User: How does a nanobody grip a surface where greasy side chains lie among acids and lysines? It has to cover the former without leaving the charges buried and unpaired. My target is a polymer-forming cytoskeletal protein from Alphaproteobacteria.

Target: MSEITYISKEVSVEGVLEADDLKVVVAGSFSGNINANEVILEEGSRFDGEVDARIIVIEGELKGKVKSYQLKVSETARVDGELQTNSIEVASGAEIAGSISRVS

Starting nanobody: EVQLVESGGGLVQTGDSLRLSCAASGSILSSDRMAWFRQAPGKQRELVARVIDEDYPYYADFAKVRFTISRDTAKQTVYLQMSSLRPEDTAVYYCAVLSGSTTYWGQGTQVTVSS

In silico complex, binder last:
């Protein structure tokens, strides 16, 4: 059994997802809060709210707040908001509107 | 530390089928994404499909109908079954493993579809 929560492309979720030690993969839409060990917002996904995880990979659209230890903003990503992380990689082609700050 | 070995490319005709394979050495998790990308001459590399574990495939729009991705987690191997091939599918096909924020790439295998 894989240790993931998968929100498929056809699904829209509103709420709070507490998945402390797990991986969350969002291919569809999520509005609200996610807490997990690793979160992947896949290309074509839409996220609106706050995401807090050790590793966050953004390939889709995010509006809101990100708190992570490692953050990757992929070439397909479109981000509008506040990114708070210890380490960030931004690929050529990514779009970011807002602020980036380091967590010490 | 993760190495990817691709096979199955070649020259085929329009309408033919072809199956690509890619085996990963080194330590990967079933929850890591294994994927196929392709790059045609003069174009940017684009996702074809990816799969998580054996249960969660995802396809680019151009691939949804004609291509099938599958994965054998015990062998750490991903497959791409391509059918009804067209000249526009001509590209170098790359295997990838996306583990955390790190991406590992294979060397690529050429697929050429003649009319």

Reply: All structures and binding outcomes here are computed predictions, not measurements. Numbering runs sequentially along each chain, not by an antibody scheme. Initially, binder Ile52 and Tyr56 cover target Ile4 and Tyr6, while binder Arg33 and Arg50 pair with target glutamates. The best design so far serves as the template for each variant.

User: Is binding preserved, improved or reduced following Ile28Val + Ser31Asp + Tyr58Glu?

Reply: Improved, in the prediction, so this becomes the template. In CDR1, Asp31 keeps the backbone hydrogen bond to target Lys23 and now rests against Lys23 and Ile4, although binder Asp32 loses its salt bridge to that lysine. Position 28 makes no lasting contact either way. In CDR2, Glu58 replaces a loosely engaged tyrosine, hydrogen bonds to target Tyr6 and lies against Lys9, which gains a backbone hydrogen bond with binder Tyr59. Acids plausibly suit these lysines, but no single change can be credited.

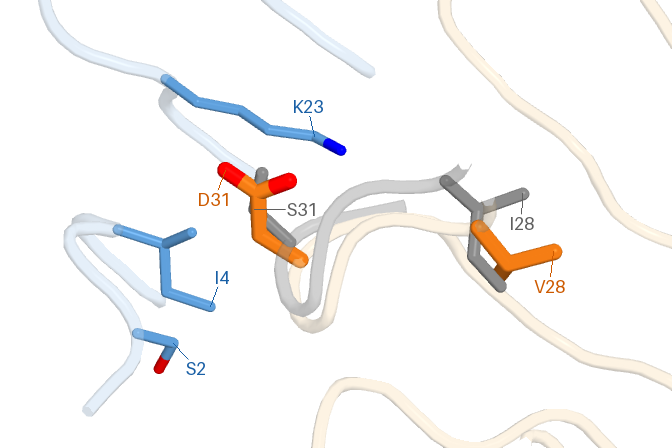
Ser31Asp and Ile28Val with target Ser2, Ile4 and Lys23, showing old side chains in gray, new ones in orange and target residues in blue. Each close-up shows one of several predicted models, with close polar atoms joined by dashes; a bond that most other predictions lack is treated as absent in the text.

User: Is Arg50Tyr bad news for binding?

Reply: Yes, very bad news, as predicted. Arg50 in CDR2 forms a salt bridge with target Glu42 and a hydrogen bond to Tyr6, and the variant has no reliable placement on the target. A neutral ring cannot replace that charge pairing, which likely explains the loss.

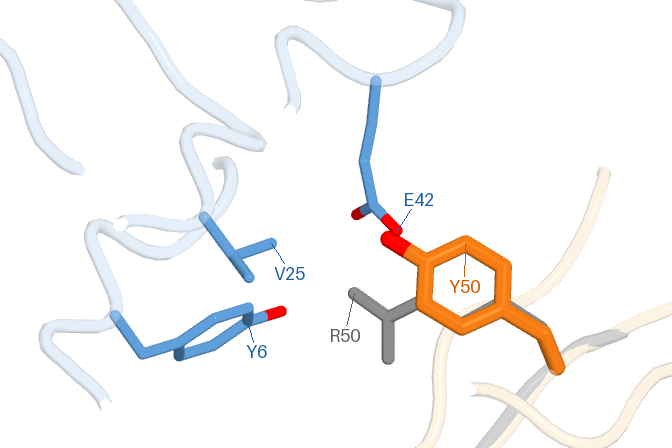
Arg50Tyr laid onto the template's pose, with target Tyr6, Val25 and Glu42.

User: Assume Asp32Ser + Leu98Ile is introduced. Is binding predicted to drop?

Reply: Yes, sharply, with no dependable complex. In the template, Asp32 only grazes target Lys23, and Leu98 in CDR3 only grazes target Glu59. Such faint contacts do not explain so large a drop.

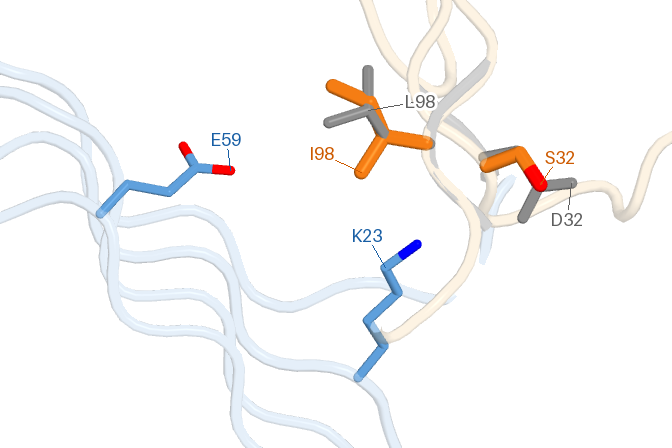
Asp32Ser + Leu98Ile laid onto the template's pose, with target Lys23 and Glu59.

User: Is the Glu58Ile variant a gain or a loss?

Reply: A predicted loss. Isoleucine cannot hydrogen bond to target Tyr6 and merely brushes it, Ala27 and Glu42. Target Lys9 loses its contacts with binder positions 58 and 59, although binder Ile52 gains packing against Tyr6. This spot seems to prefer a carboxylate to a hydrocarbon.

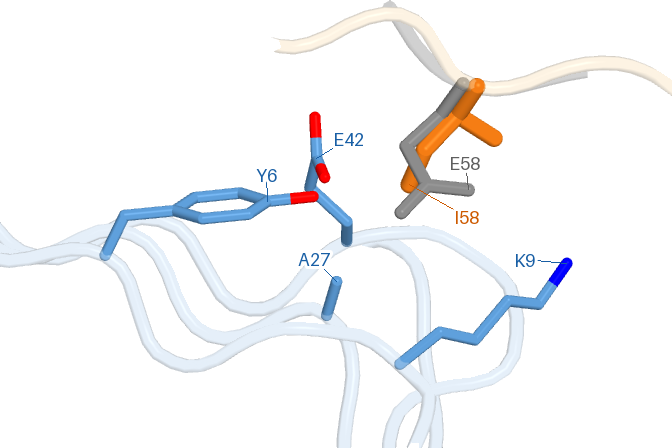
Glu58Ile with target Tyr6, Lys9, Ala27 and Glu42.

User: Is Asp31Leu + Tyr56Pro + Gly100Ala an upgrade or a downgrade?

Reply: A steep predicted downgrade, with no credible docking. The changes remove the acid beside target Lys23 and the CDR2 ring covering Ile4 and Tyr6. They also add a methyl where CDR3 skims target Glu38, Ile55 and Val57. Any of these could be responsible.

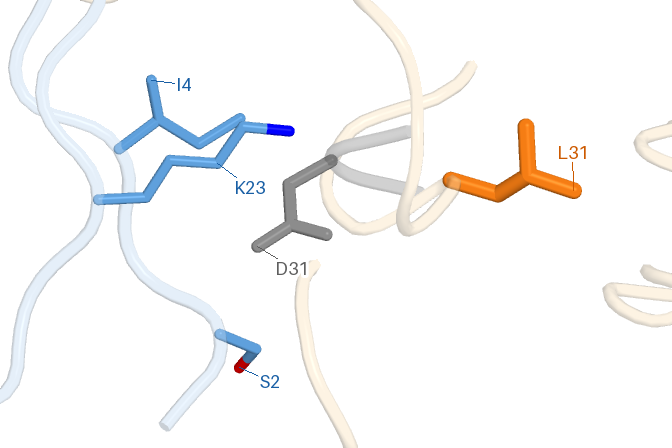
Asp31Leu with target Ser2, Ile4 and Lys23.

User: Does Arg33Tyr + Pro57Ile + Glu58Tyr undermine what the template does well?

Reply: Yes, predicted binding suffers badly, and the binder's position becomes uncertain. Arg33 in CDR1 lies against target Ile40 and pairs with Glu42 and Glu59, salt bridges that tyrosine cannot make. The Glu58 carboxylate goes too, while Pro57 has no stable contact to lose. The blame cannot be divided.

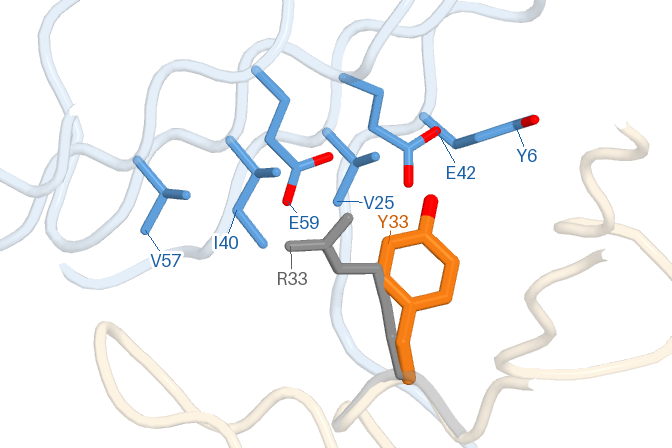
Arg33Tyr laid onto the template's pose, with target Tyr6, Val25, Ile40, Glu42, Val57 and Glu59.

User: Does Glu58Tyr + Ser101Asp preserve, improve or reduce binding?

Reply: It greatly reduces predicted binding, leaving no trustworthy arrangement. Ser101 in CDR3 lightly touches target Ile55, Val57, Gln70, Lys72 and Glu89. An acid may sit poorly near those hydrocarbons and Glu89, but the return to Tyr58 clouds that reading.

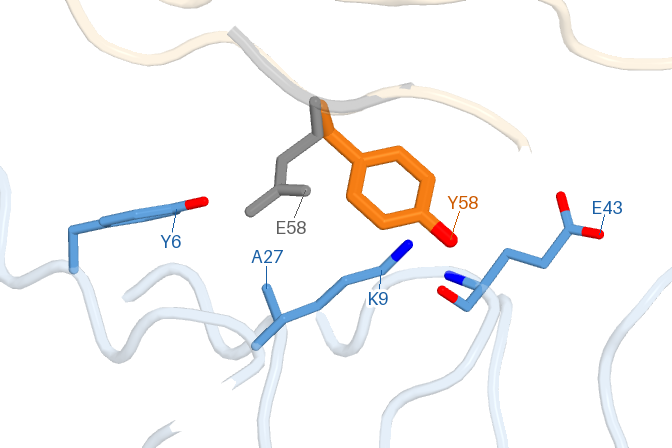
Glu58Tyr laid onto the template's pose, with target Tyr6, Lys9, Ala27 and Glu43.

User: Would Thr103Ile be bad news for the binder?

Reply: Yes, predicted binding falls a long way, and no clear complex emerges. Thr103 in CDR3 hydrogen bonds to target Lys72. Isoleucine is similarly branched but larger and lacks the hydroxyl, suggesting that a small polar group matters here.

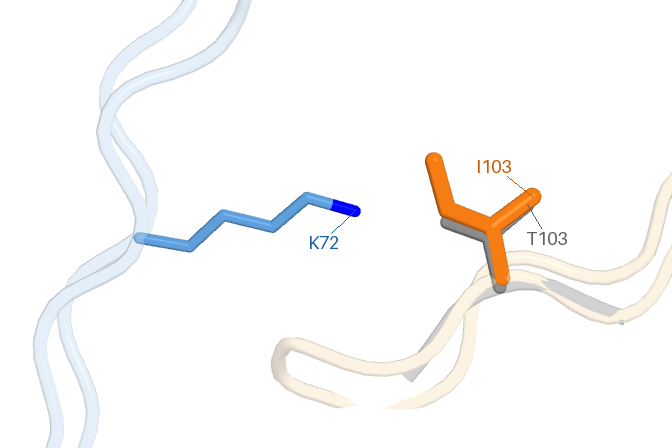
Thr103Ile laid onto the template's pose, with target Lys72.

User: Suppose Asp31Asn + Tyr56Thr + Leu98Thr goes in. Is binding expected to drop?

Reply: Yes, it is expected to plunge, with no settled placement. Asn31 removes the charge beside target Lys23, Thr98 alters a marginal contact with Glu59, and Thr56 is probably too short to cover target Ile4 and Tyr6. Their separate effects are unknown.

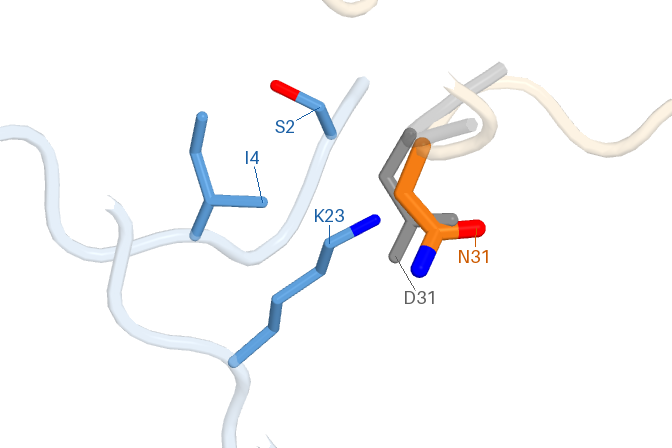
Asp31Asn with target Ser2, Ile4 and Lys23.

User: In your view, is Asp31Val + Tyr56Asn a gain or a loss?

Reply: Seemingly a large loss, as the prediction finds no convincing fit. Both template residues lean on target Ile4, with Asp31 also meeting Lys23 and Tyr56 meeting Tyr6. Losing the aromatic cover is a plausible cause, but position 31 again changes alongside it.

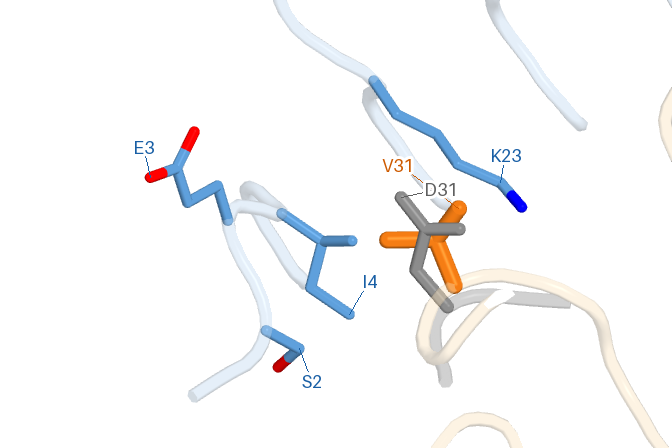
Asp31Val with target Ser2, Glu3, Ile4 and Lys23.

User: For binding, is Asp31Ser + Ile52Leu + Glu58Tyr an upgrade or a downgrade?

Reply: A major computed downgrade, without a reliable complex. Ser31 and Tyr58 both occur in the starting design, so suspicion falls on Leu52, whose different branching may fit target Ile4 and Val25 less well than isoleucine does. This variant does not isolate it, however.

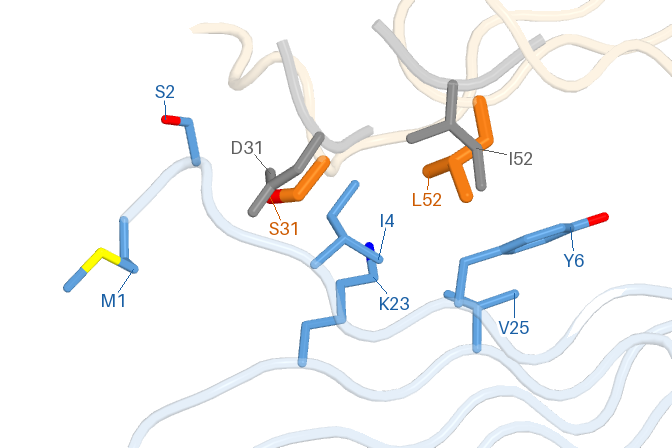
Asp31Ser and Ile52Leu with target Met1, Ser2, Ile4, Tyr6, Lys23 and Val25.

User: Does Asp31Asn + Arg33Tyr undermine the template's strengths?

Reply: Yes, severely in the prediction, which cannot place the binder with confidence. The changes remove a negative charge beside target Lys23 and a positive one paired with Glu42 and Glu59. Poorer charge matching is a likely cause.

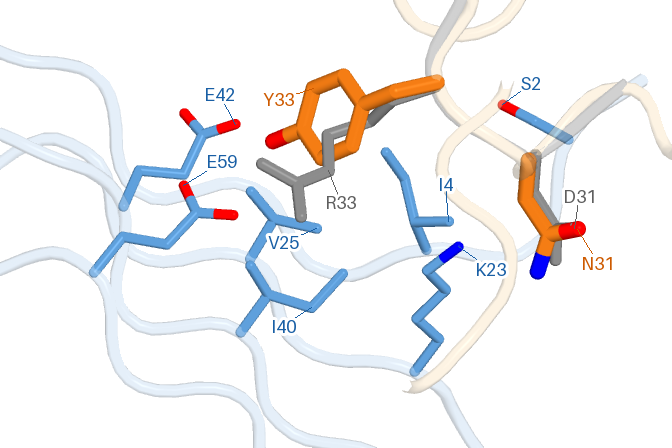
Asp31Asn + Arg33Tyr laid onto the template's pose, with target residues including Ile4, Lys23, Ile40, Glu42 and Glu59.

User: Is binding preserved, improved or reduced following Ser101Ala?

Reply: Improved, as modelled, and the change joins the template. Where serine only skims the surface, Ala101 settles against target Gln70 and Lys72 and makes a backbone hydrogen bond to Lys72. Binder Ile52 also gains packing against target Tyr6. Shedding a hydroxyl that needs water or a partner may let CDR3 sit closer.

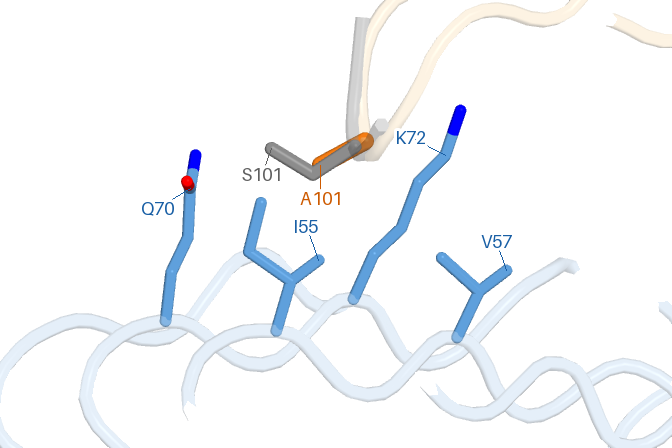
Ser101Ala with target Ile55, Val57, Gln70 and Lys72.

User: Is Ser30Trp + Asp32Glu bad news for binding?

Reply: Yes, predicted binding is weaker. In CDR1, Trp30 spreads over target Ser2, Glu3 and Ile4, where serine hardly reaches Ser2, and Glu32 stays as marginal to target Lys23 as aspartate. However, binder Arg50 loses its packing against target Tyr6. The new contact at the rim may come at the centre's expense.

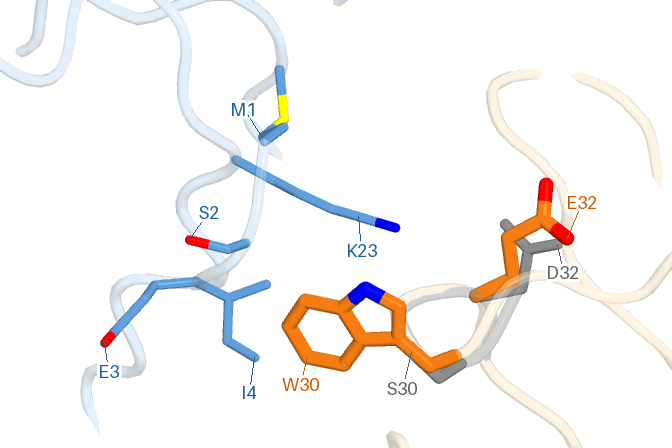
Ser30Trp + Asp32Glu with target Met1, Ser2, Glu3, Ile4 and Lys23.

User: Assume Tyr59Ile + Ala101Pro is introduced. Is binding predicted to drop?

Reply: No, it is predicted to rise, and this becomes the template. Pro101 keeps the backbone hydrogen bond to target Lys72 but not alanine's packing. Ile59 loses the backbone bond to target Lys9, and binder Glu58 no longer rests on that lysine. The contacts do not explain the gain, though proline might stiffen CDR3 in a useful shape.

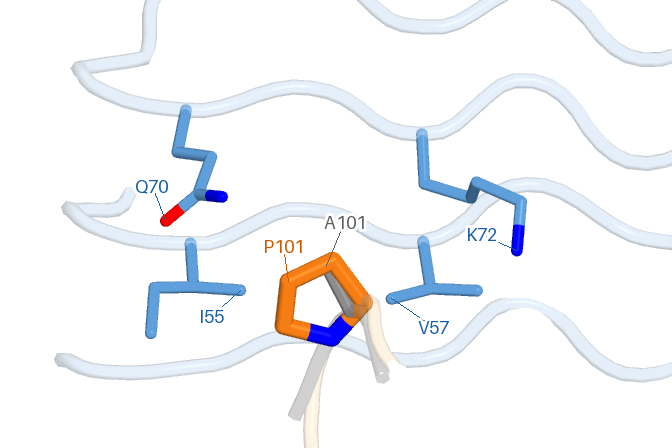
Ala101Pro with target Ile55, Val57, Gln70 and Lys72.

User: Is the Leu98Arg variant a gain or a loss?

Reply: A heavy predicted loss, with no dependable docking. Leu98 only brushes target Glu59, yet offering that acid a positive partner does not help. Perhaps the new arginine crowds or repels binder Arg33, which already pairs with it.

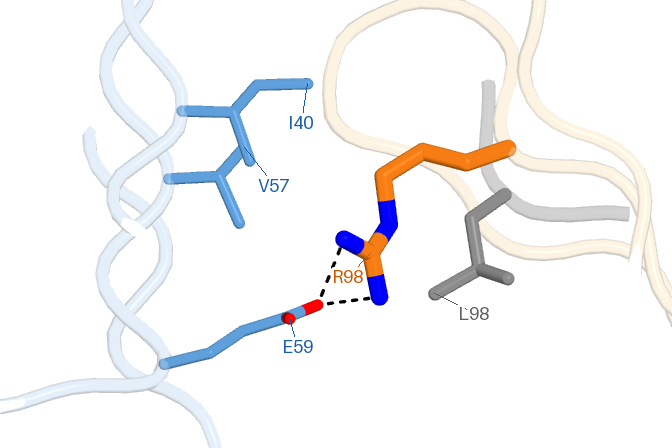
Leu98Arg with target Ile40, Val57 and Glu59.

User: Is Arg33Asn an upgrade or a downgrade?

Reply: A large predicted downgrade, leaving the binder without a clear position. Short, neutral asparagine cannot form arginine's salt bridges with target Glu42 and Glu59 and offers less surface to Ile40. This isolated change supports the inference that losing Arg33 also hurts both Arg33Tyr variants.

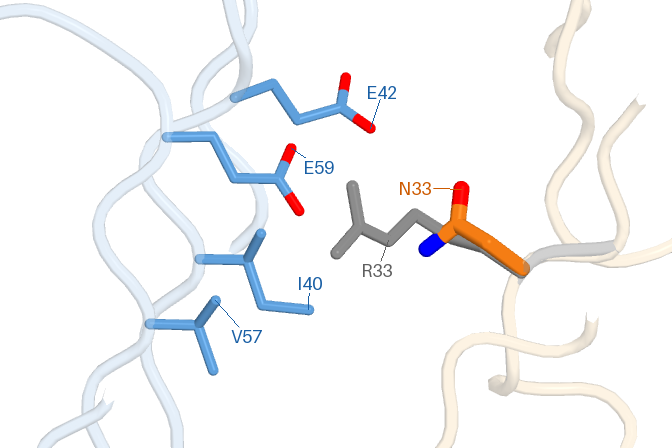
Arg33Asn laid onto the template's pose, with target Ile40, Glu42, Val57 and Glu59.

User: Which design comes out best overall?

Reply: The one carrying Ile28Val + Ser31Asp + Tyr58Glu + Tyr59Ile + Ser101Pro. Its predicted binding is far better than the starting design's, and its interface is modelled with confidence.

Final nanobody: EVQLVESGGGLVQTGDSLRLSCAASGSVLSDDRMAWFRQAPGKQRELVARVIDEDYPEIADFAKVRFTISRDTAKQTVYLQMSSLRPEDTAVYYCAVLSGPTTYWGQGTQVTVSS

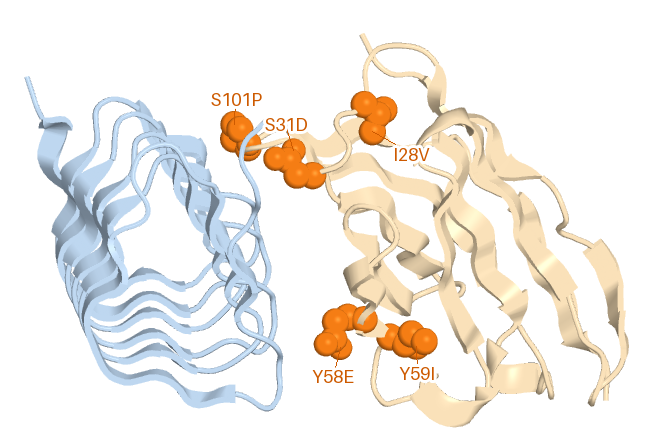
The whole final complex, with the target pale blue, the binder pale orange and side chains that differ from the start as orange spheres.

User: What does this target want from a binder?

Reply: The predictions favor long, positive side chains facing the target's acids: Arg33 for Glu42 and Glu59, and Arg50 for Glu42. Beside them, branched Ile52 and aromatic Tyr56 cover the target's patch of Ile4, Tyr6 and Val25, although neither is changed in isolation.

Around that centre, they favor Glu58 hydrogen bonding to target Tyr6 and, less certainly, Asp31 against target Ile4 and Lys23. Near target Lys72, they favor a compact nonpolar residue at binder position 101 and keeping polar Thr103. In the final model, framework Asp61 pairs with target Lys9, though binder Lys64 puts a like charge close by.

The predictions argue against replacing either arginine, adding another at position 98, or putting isoleucine at polar positions 58 and 103. Lightly touching positions such as 32 and 98 also call for care, and extra contact at the rim does not guarantee better predicted binding.